# Editing a minibinder against L-threonylcarbamoyladenylate synthase

The target is L-threonylcarbamoyladenylate synthase from Bacteroidota, an enzyme that makes a precursor for tRNA modification.

Target sequence: MVQHYDLEPTLSCLADGGLILYPTDTVWGIGCDATNEEAVEKVFELKKRDRSKPFVLLASSIAMLKKYVKRVHPRIETLLLYHSRPLTIIYEKGVDLAKNATAADGSVAIRIPNDVFCRELIERFGKPLVATSANISGTPFPVHFGQISSSVIMGVDKVVKHRQLDKEMREPSVIARLDREGELVFLRE

The 64-residue starting binder: MTKEEKLKKLKEIMDILTELTKENSPPIETYFEDLAEVGASPTAQKFQEAFHEVQRVVEEIEAQ

Folding the sequences together gives this model.
């Protein structure tokens, strides 16, 4: 692959427990190693986010996803194989993730991003990443890099250079989970 | 108007735009707090754009 984005500085930052600002298949995100509790705590602090509200995590593939959740229901796996829009699933139980990267009941929201950059970054890192919008909690989210406040930019350890000039509007993710009866519920279609 | 007075008024406008964005968005589920994970109506998107334009002006003034 011809590199427009040298991943090595970003991978080093993640490995050191640092925070990154990076483009995703939806909006720009603040991210870190989702298995590193200290790193995840820094994201909560930067965003001034309520700790009872976990972040969305990104995994590179179904194979990675299966390592970090107790179970992937066959209906969910079918959705993951055939979806064309960004898709976030709330899984009943996370495994081997930072405690503060999951909800109090152990559930976790995970997306496999559609874009090549995120998939390559996460695959090479080898673990899921936190992904949360690049704004202080409670304020409107930015839809492109130029709208990200200086406080967020100054608050991360590495700002990814890829797609900083891209103003293309992207679709929000579909959000789904299974209900108590094991039926699919779409929280956002 | 002083620099400080101007910034105070602009930040008040940002607070109003934040409220208007929330009023024109689907209710936030308890699992997610940020609007980015819920999606916004076309009206809410316009208030978001206005918020970010005012934010840019605030940052320009603060850098003076």
């Amino acid at each position: 692959m011809v590199q427009h984005y040298d991943l090595e500085p970003t991978l080093s930052c993640l490995a050191d427990g640092g925070l990154i600002l990076y483009p995703t298949d939806t909006v720009w995100g603040i991210g870190c190693d989702a298995t590193n509790e200290e790193a995840v705590e820094k994201v909560f602090e930067l965003k001034k986010r309520d700790r009872s509200k976990p972040f969305v995590l990104l995994a590179s593939s179904i194979a990675m996803l299966k390592k970090y959740v107790k179970r992937v229901h066959p209906r969910i796996e079918t959705l993951l194989l055939y979806h064309s829009r960004p898709l976030t699933i709330i899984y009943e139980k996370g495994v081997d993730l930072a405690k503060n990267a999951t909800a109090a009941d152990g559930s976790v929201a995970i997306r496999i991003p559609n874009d090549v950059f995120c998939r390559e970054l996460i695959e090479r890192f080898g673990k899921p990443l936190v992904a949360t919008s690049a704004n202080i909690s409670g304020t409107p989210f930015p839809v492109h890099f130029g709208q990200i406040s200086s406080s967020v930019i100054m608050g991360v350890d590495k700002v990814v250079k890829h797609r900083q000039l891209d103003k293309e509007m992207r679709e929000p993710s579909v959000i789904a989970r299974l209900d108590r009866e094991g039926e699919l519920v779409f929280l956002r279609e | 108007m002083t620099k400080e007075e101007k910034l105070k008024k602009l930040k008040e406008i940002m607070d109003i735009l934040t409220e208007l964005t929330k009023e024109n968005s689907p209710p936030i589920e308890t699992y997610f707090e940020d609007l980015a994970e819920v999606g916004a109506s076309p009206t809410a998107q316009k208030f978001q754009e206005a918020f970010h334009e005012v934010q840019r002006v605030v940052e320009e003034i603060e850098a003076q």

The target site includes a hydrophobic patch (Pro54, Val56, Ile90, Ala109), basic residues (Lys47, Arg49) and a loop carrying Pro140 and Phe141. The binder meets the first two with its own loop and rests two helices against the third.

Structures and outcomes here are computed rather than measured, with each effect judged by comparing predicted interfaces. Every round edits the best design so far, called the parent sequence.

## Round 1: T18W+L35W+Q48M+E59Y

What do bulky side chains in both helices and the loop do?

Result: The design is less likely to bind, by the model. Binder Thr18, Leu35 and Gln48 originally sit against target Pro140 or Phe141, where two tryptophans may be too large. No reliable pose emerges to check this.

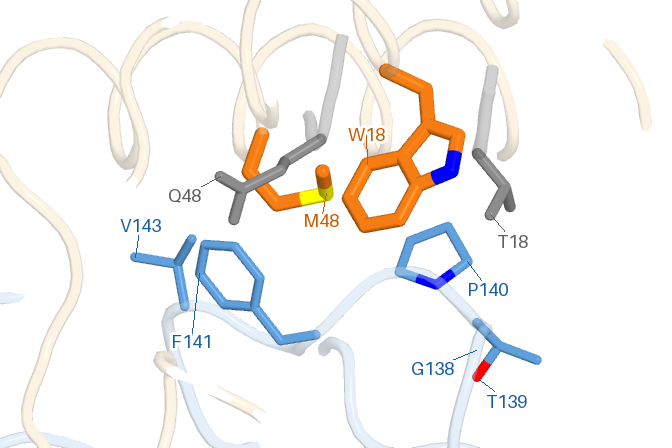
Q48M and T18W near target Pro140 and Phe141, with old side chains gray, new ones orange and target residues blue. Only one of the repeated predictions is pictured each time, with dashes for its possible hydrogen bonds; the description keeps to bonds found in a majority of the models.

## Round 2: F32S+E33N+L35I+H52R

How do three loop edits fare alongside an arginine in helix 2?

Result: The model finds binding far less likely and cannot place the binder with confidence. Serine removes the binder's Phe32 ring from target Val56, Ile90 and Ala109, while arginine replaces a ring lying on target Pro140. Either loss could matter.

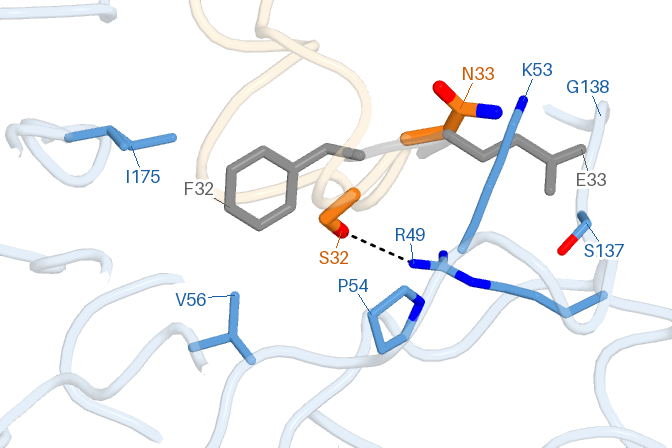
E33N and F32S near target Lys53, Val56 and Ser137.

## Round 3: L35M+A36M

What happens with adjacent methionines in the loop?

Result: Predicted binding is about as likely as before, so the parent sequence stays. Binder position 35 loses steady contact with target Phe141, Met36 only grazes that ring, and binder Val38 loses its backbone hydrogen bond to target Arg188. The contacts do not explain why this costs so little.

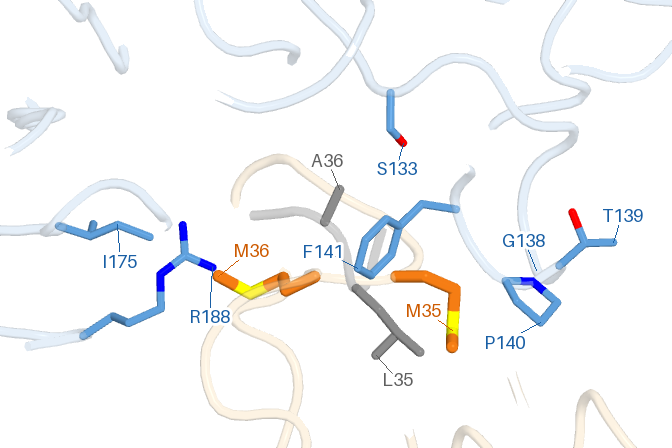
L35M and A36M near target Phe141 and Arg188.

## Round 4: T30I+H52T

What follows from isoleucine in the loop and threonine in helix 2?

Result: By the model, this variant is much less likely to bind, and its pose is uncertain. Binder His52 spans target Pro140, Pro142 and Gln147, a surface threonine is probably too short to cover. T30I may also contribute.

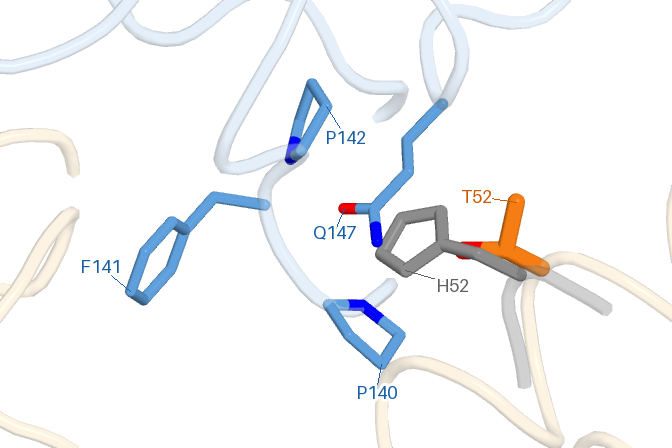
H52T near target Pro140, Pro142 and Gln147.

## Round 5: T30Q+V38W+Q55L

How does the binder respond to glutamine and tryptophan in the loop, plus leucine in helix 2?

Result: Binding becomes far less likely in the model, with no dependable pose. Leucine cannot reproduce the side-chain hydrogen bond from binder Gln55 to the backbone of target Gln147, and tryptophan may crowd the area around target Arg188.

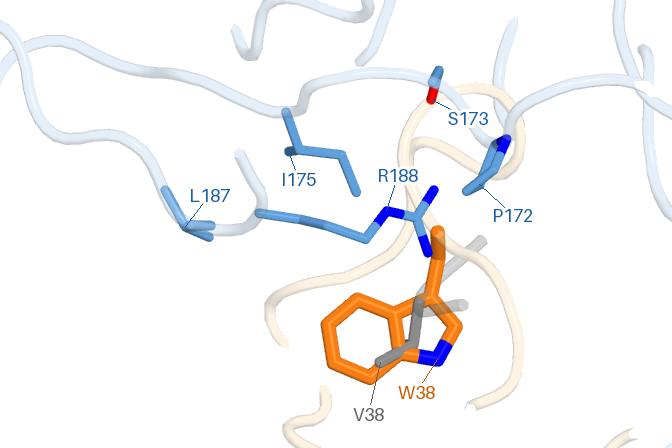
V38W, laid onto the earlier design's pose, near target Ile175 and Arg188.

## Round 6: T30E+Y31V+E33D+F51M

What if two aromatic rings are replaced and the loop becomes more acidic?

Result: The model rates the design far less likely to bind and leaves its placement unresolved. Binder Tyr31 covers target Pro54, Ile90 and Ala103, and binder Phe51 covers target Thr139 and Pro140. Their replacements plausibly bury less surface.

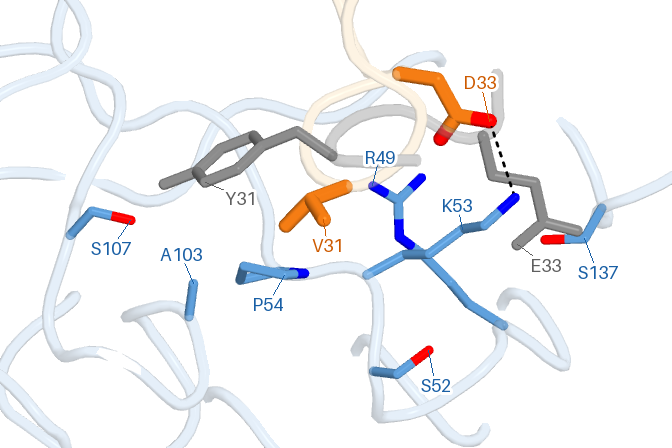
Y31V and E33D near target Lys53, Pro54 and Ala103.

## Round 7: E33M+Q48M+H52F

What comes of making one loop position and two helix 2 positions hydrophobic?

Result: The design is more likely to bind, by the model, and becomes the parent sequence. Binder Met33 trades target Lys53 and Ser137 for Ile175. Binder Met48 and Phe52 give up hydrogen bonds to the target backbone but keep their packing, and Phe52 adds target Phe141.

Nonpolar side chains seem to suit these proline and phenyl rings, though no edit is isolated. The gain comes even as binder Asp34 loses hydrogen bonds to target Thr132 and Ser133.

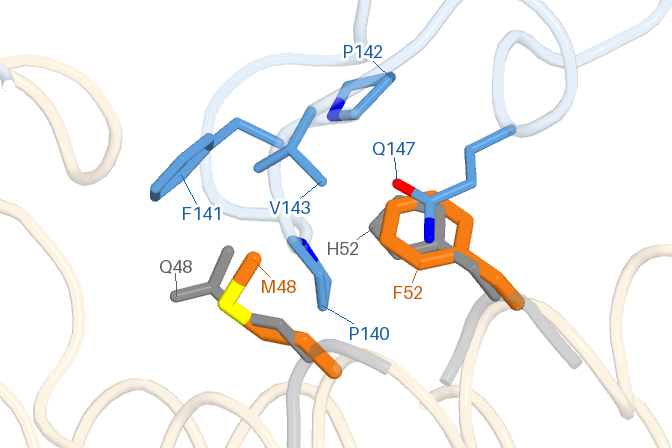
H52F and Q48M near target Pro140, Phe141 and Pro142.

## Round 8: Y31L+L35I+F52M

How do aliphatic replacements in the loop and helix 2 compare?

Result: They leave the design much less likely to bind, according to the model, which settles on no clear pose. Leucine lacks the hydroxyl with which binder Tyr31 can hydrogen-bond to target Asp105. Flexible methionine may also cover target Pro140 less well than a flat ring.

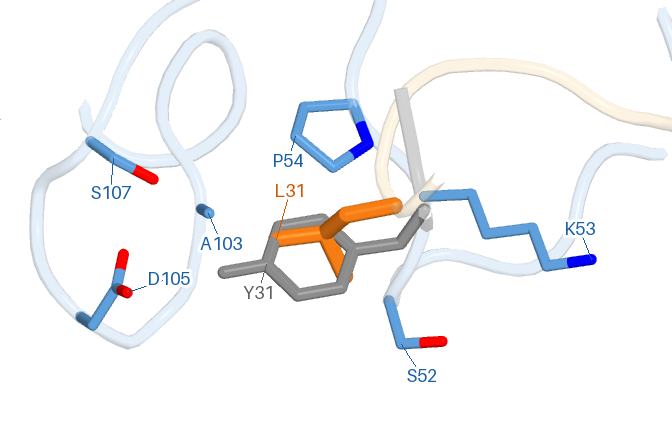
Y31L near target Lys53, Pro54 and Asp105.

## Round 9: T30M+Y31L+F32I+E59T

What about three consecutive aliphatic loop residues, with threonine late in helix 2?

Result: Modelled binding is far less likely. The pose shifts, and Ile32 merely brushes the target, whereas binder Phe32 nestles among target Pro54, Ile90, Ala103, Val108 and Ala109. Binder Thr59 also loses glutamate's hold on target Ser149 and Ser150, so both regions appear to loosen.

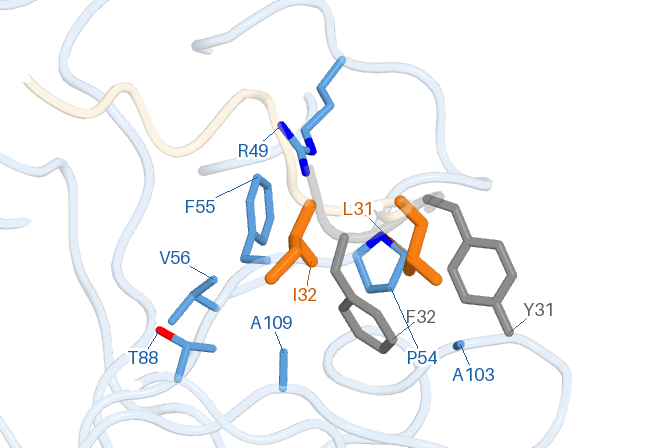
F32I and Y31L near target Arg49, Pro54 and Ala109.

## Round 10: F32A+A40G+Q55H+E59N

Where do two smaller loop residues and two polar swaps in helix 2 lead?

Result: The variant is far less likely to bind, by the model, and has no trustworthy pose. Alanine probably leaves the hydrophobic space around binder Phe32 unfilled, while the helix edits may disrupt hydrogen bonds to target Gln147 and Ser150.

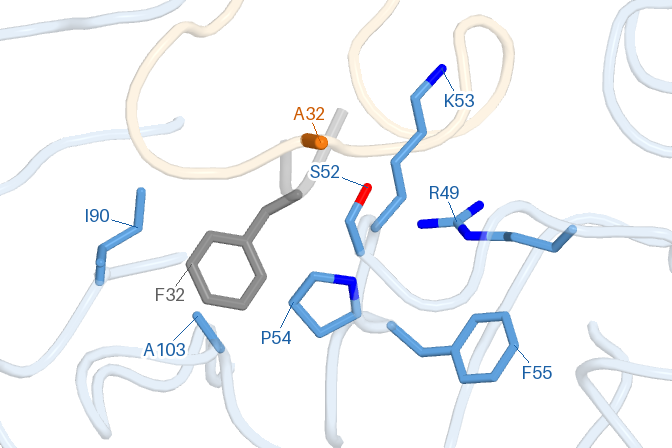
F32A near target Pro54, Ile90 and Ala103.

## Round 11: T30N+L35Q

What do two amide side chains do in the loop?

Result: The model makes binding more likely, and both edits enter the parent sequence. Binder Asn30 still touches target Leu187, and binder Gln35 still touches target Phe141. Binder Asp34 regains its hydrogen bond to target Ser133, suggesting that the edits help indirectly by adjusting the loop.

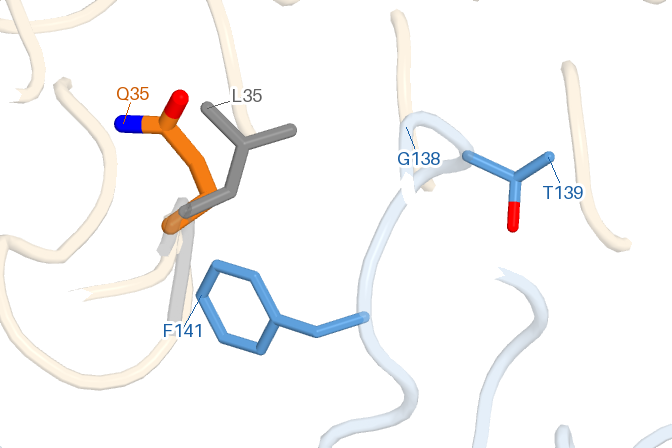
L35Q near target Gly138, Thr139 and Phe141.

## Round 12: A40K+E60L

How does a loop lysine fare with a leucine near the end of helix 2?

Result: This pair is much less likely to bind in the model. Binder Lys40 loses alanine's contact with target Phe141, and other loop residues let go of target Phe141 and Ile175. Binder position 60 has no stable target contact either way, making lysine the likelier cause, although it is not tested alone.

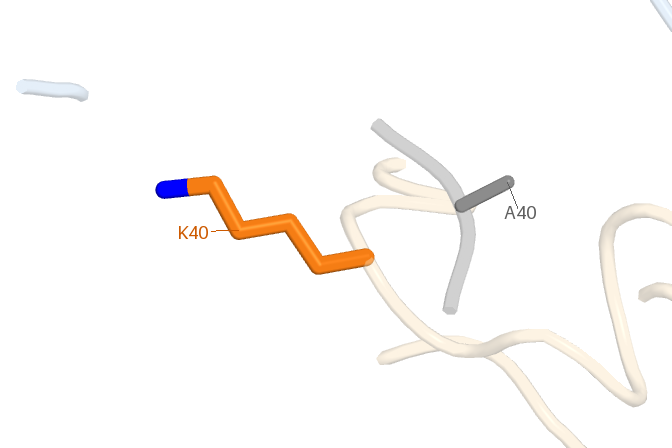
A40K, with the old binder laid onto the new pose and no target residue close enough to draw.

## Round 13: F32Y+A40L+Q45M

What changes with tyrosine and leucine in the loop and methionine in helix 2?

Result: By the model, binding is far less likely. Binder Tyr32 adds hydrogen bonds to target Ser107 and Val108, and binder Leu40 keeps target Phe141, while Met45 stays peripheral. However, binder Asp34 loses target Ser133 and binder Met48 loses target Phe141. New hydrogen bonds may not repay the cost of burying a hydroxyl and disturbing other contacts.

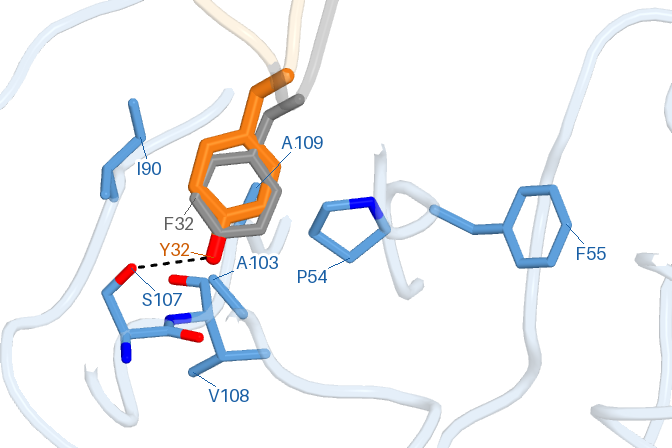
F32Y near target Ile90, Ser107 and Val108.

## Round 14: F32Y+Q45Y+F51P+F52I

What if that loop tyrosine accompanies three edits in helix 2?

Result: The design is far less likely to bind, by the model, and cannot be docked reliably. Binder Phe51 and Phe52 both lie on target Pro140 in the parent sequence. These edits remove both rings, and proline may distort the helix.

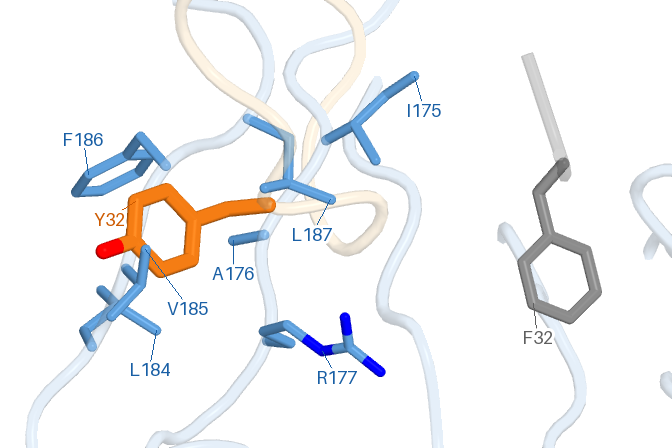
F32Y, laid onto the earlier design's pose, near target Ile175, Phe186 and Leu187.

## Round 15: Y31I+M33F+E37D+V38I

What happens when the loop loses one ring, gains another and takes two conservative swaps?

Result: Binding is more likely, by the model, and all four edits join the parent sequence. Binder Phe33 keeps target Ile175 and adds Val56 and Ile90, plausibly filling the hydrophobic patch better. Binder Ile31 stays on target Lys53 and Pro54, and the backbones of binder Ile31 and Phe32 now hydrogen-bond to target Arg49. Binder Asp37 makes only glancing contact, while Ile38 preserves the backbone bond to target Arg188.

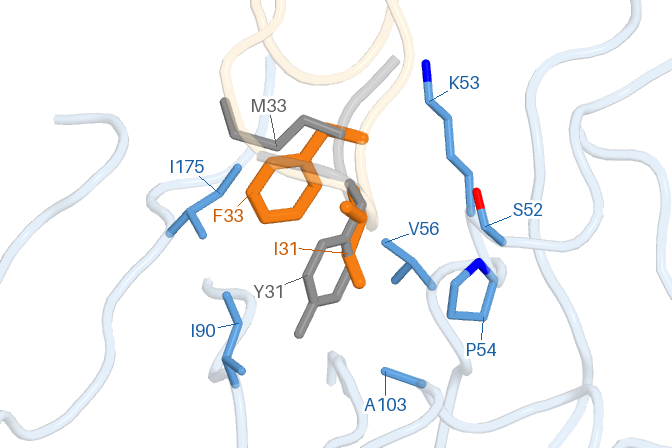
Y31I and M33F near target Pro54, Val56, Ile90 and Ile175.

## Round 16: T18V+F32I+A36L+F52Y

How do branched side chains in helix 1 and the loop combine with tyrosine in helix 2?

Result: The model judges binding much less likely. The pose shifts, binder Ile32 leaves the hydrophobic patch for target Lys53, and binder Ile31 loses its former partners. Binder Leu36 gains packing and Tyr52 keeps its contacts, so losing the Phe32 ring is a plausible cause.

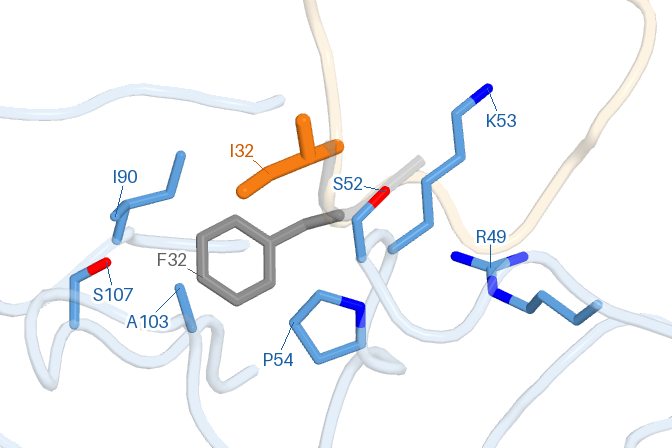
F32I near target Lys53, Pro54 and Ile90.

## The final design

The best design comes from round 15 and is far more likely to bind than the start, by the model. It carries T30N+Y31I+E33F+L35Q+E37D+V38I+Q48M+H52F.

Final sequence: MTKEEKLKKLKEIMDILTELTKENSPPIENIFFDQADIGASPTAQKFMEAFFEVQRVVEEIEAQ

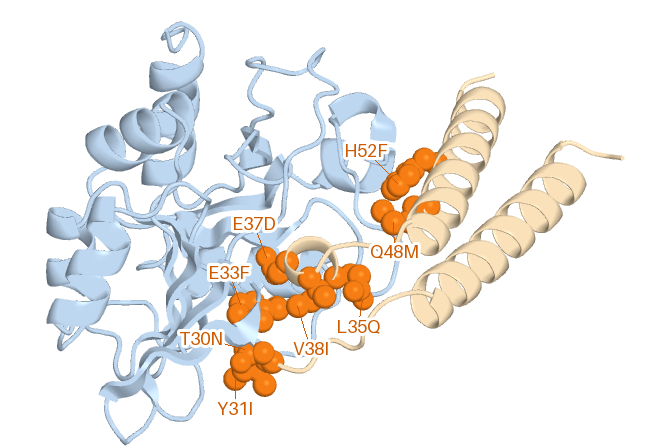
The final complex, with the target pale blue, the binder pale orange and side chains that differ from the start as orange spheres.

## What this target wants

Because the edits come in groups, preferences at single positions are inferences. In the binder loop, the predictions favor Phe32 and Phe33 on the target's hydrophobic patch, with Asp34 forming salt bridges to target Lys47 and Arg49. The binder backbone at 31, 32 and 38 supplies hydrogen bonds to target Arg49 and Arg188.

Around target Pro140 and Phe141, they favor nonpolar binder Met48, Phe51 and Phe52, supported by Gln35 and a small Ala40. Farther along helix 2, polar Gln55 and Glu59 hydrogen-bond to target Gln147 and Ser150.

The predictions argue against replacing binder Phe32, Ala40 or Phe52: every variant that does so is far less likely to bind in the model, even when phenylalanine only becomes tyrosine.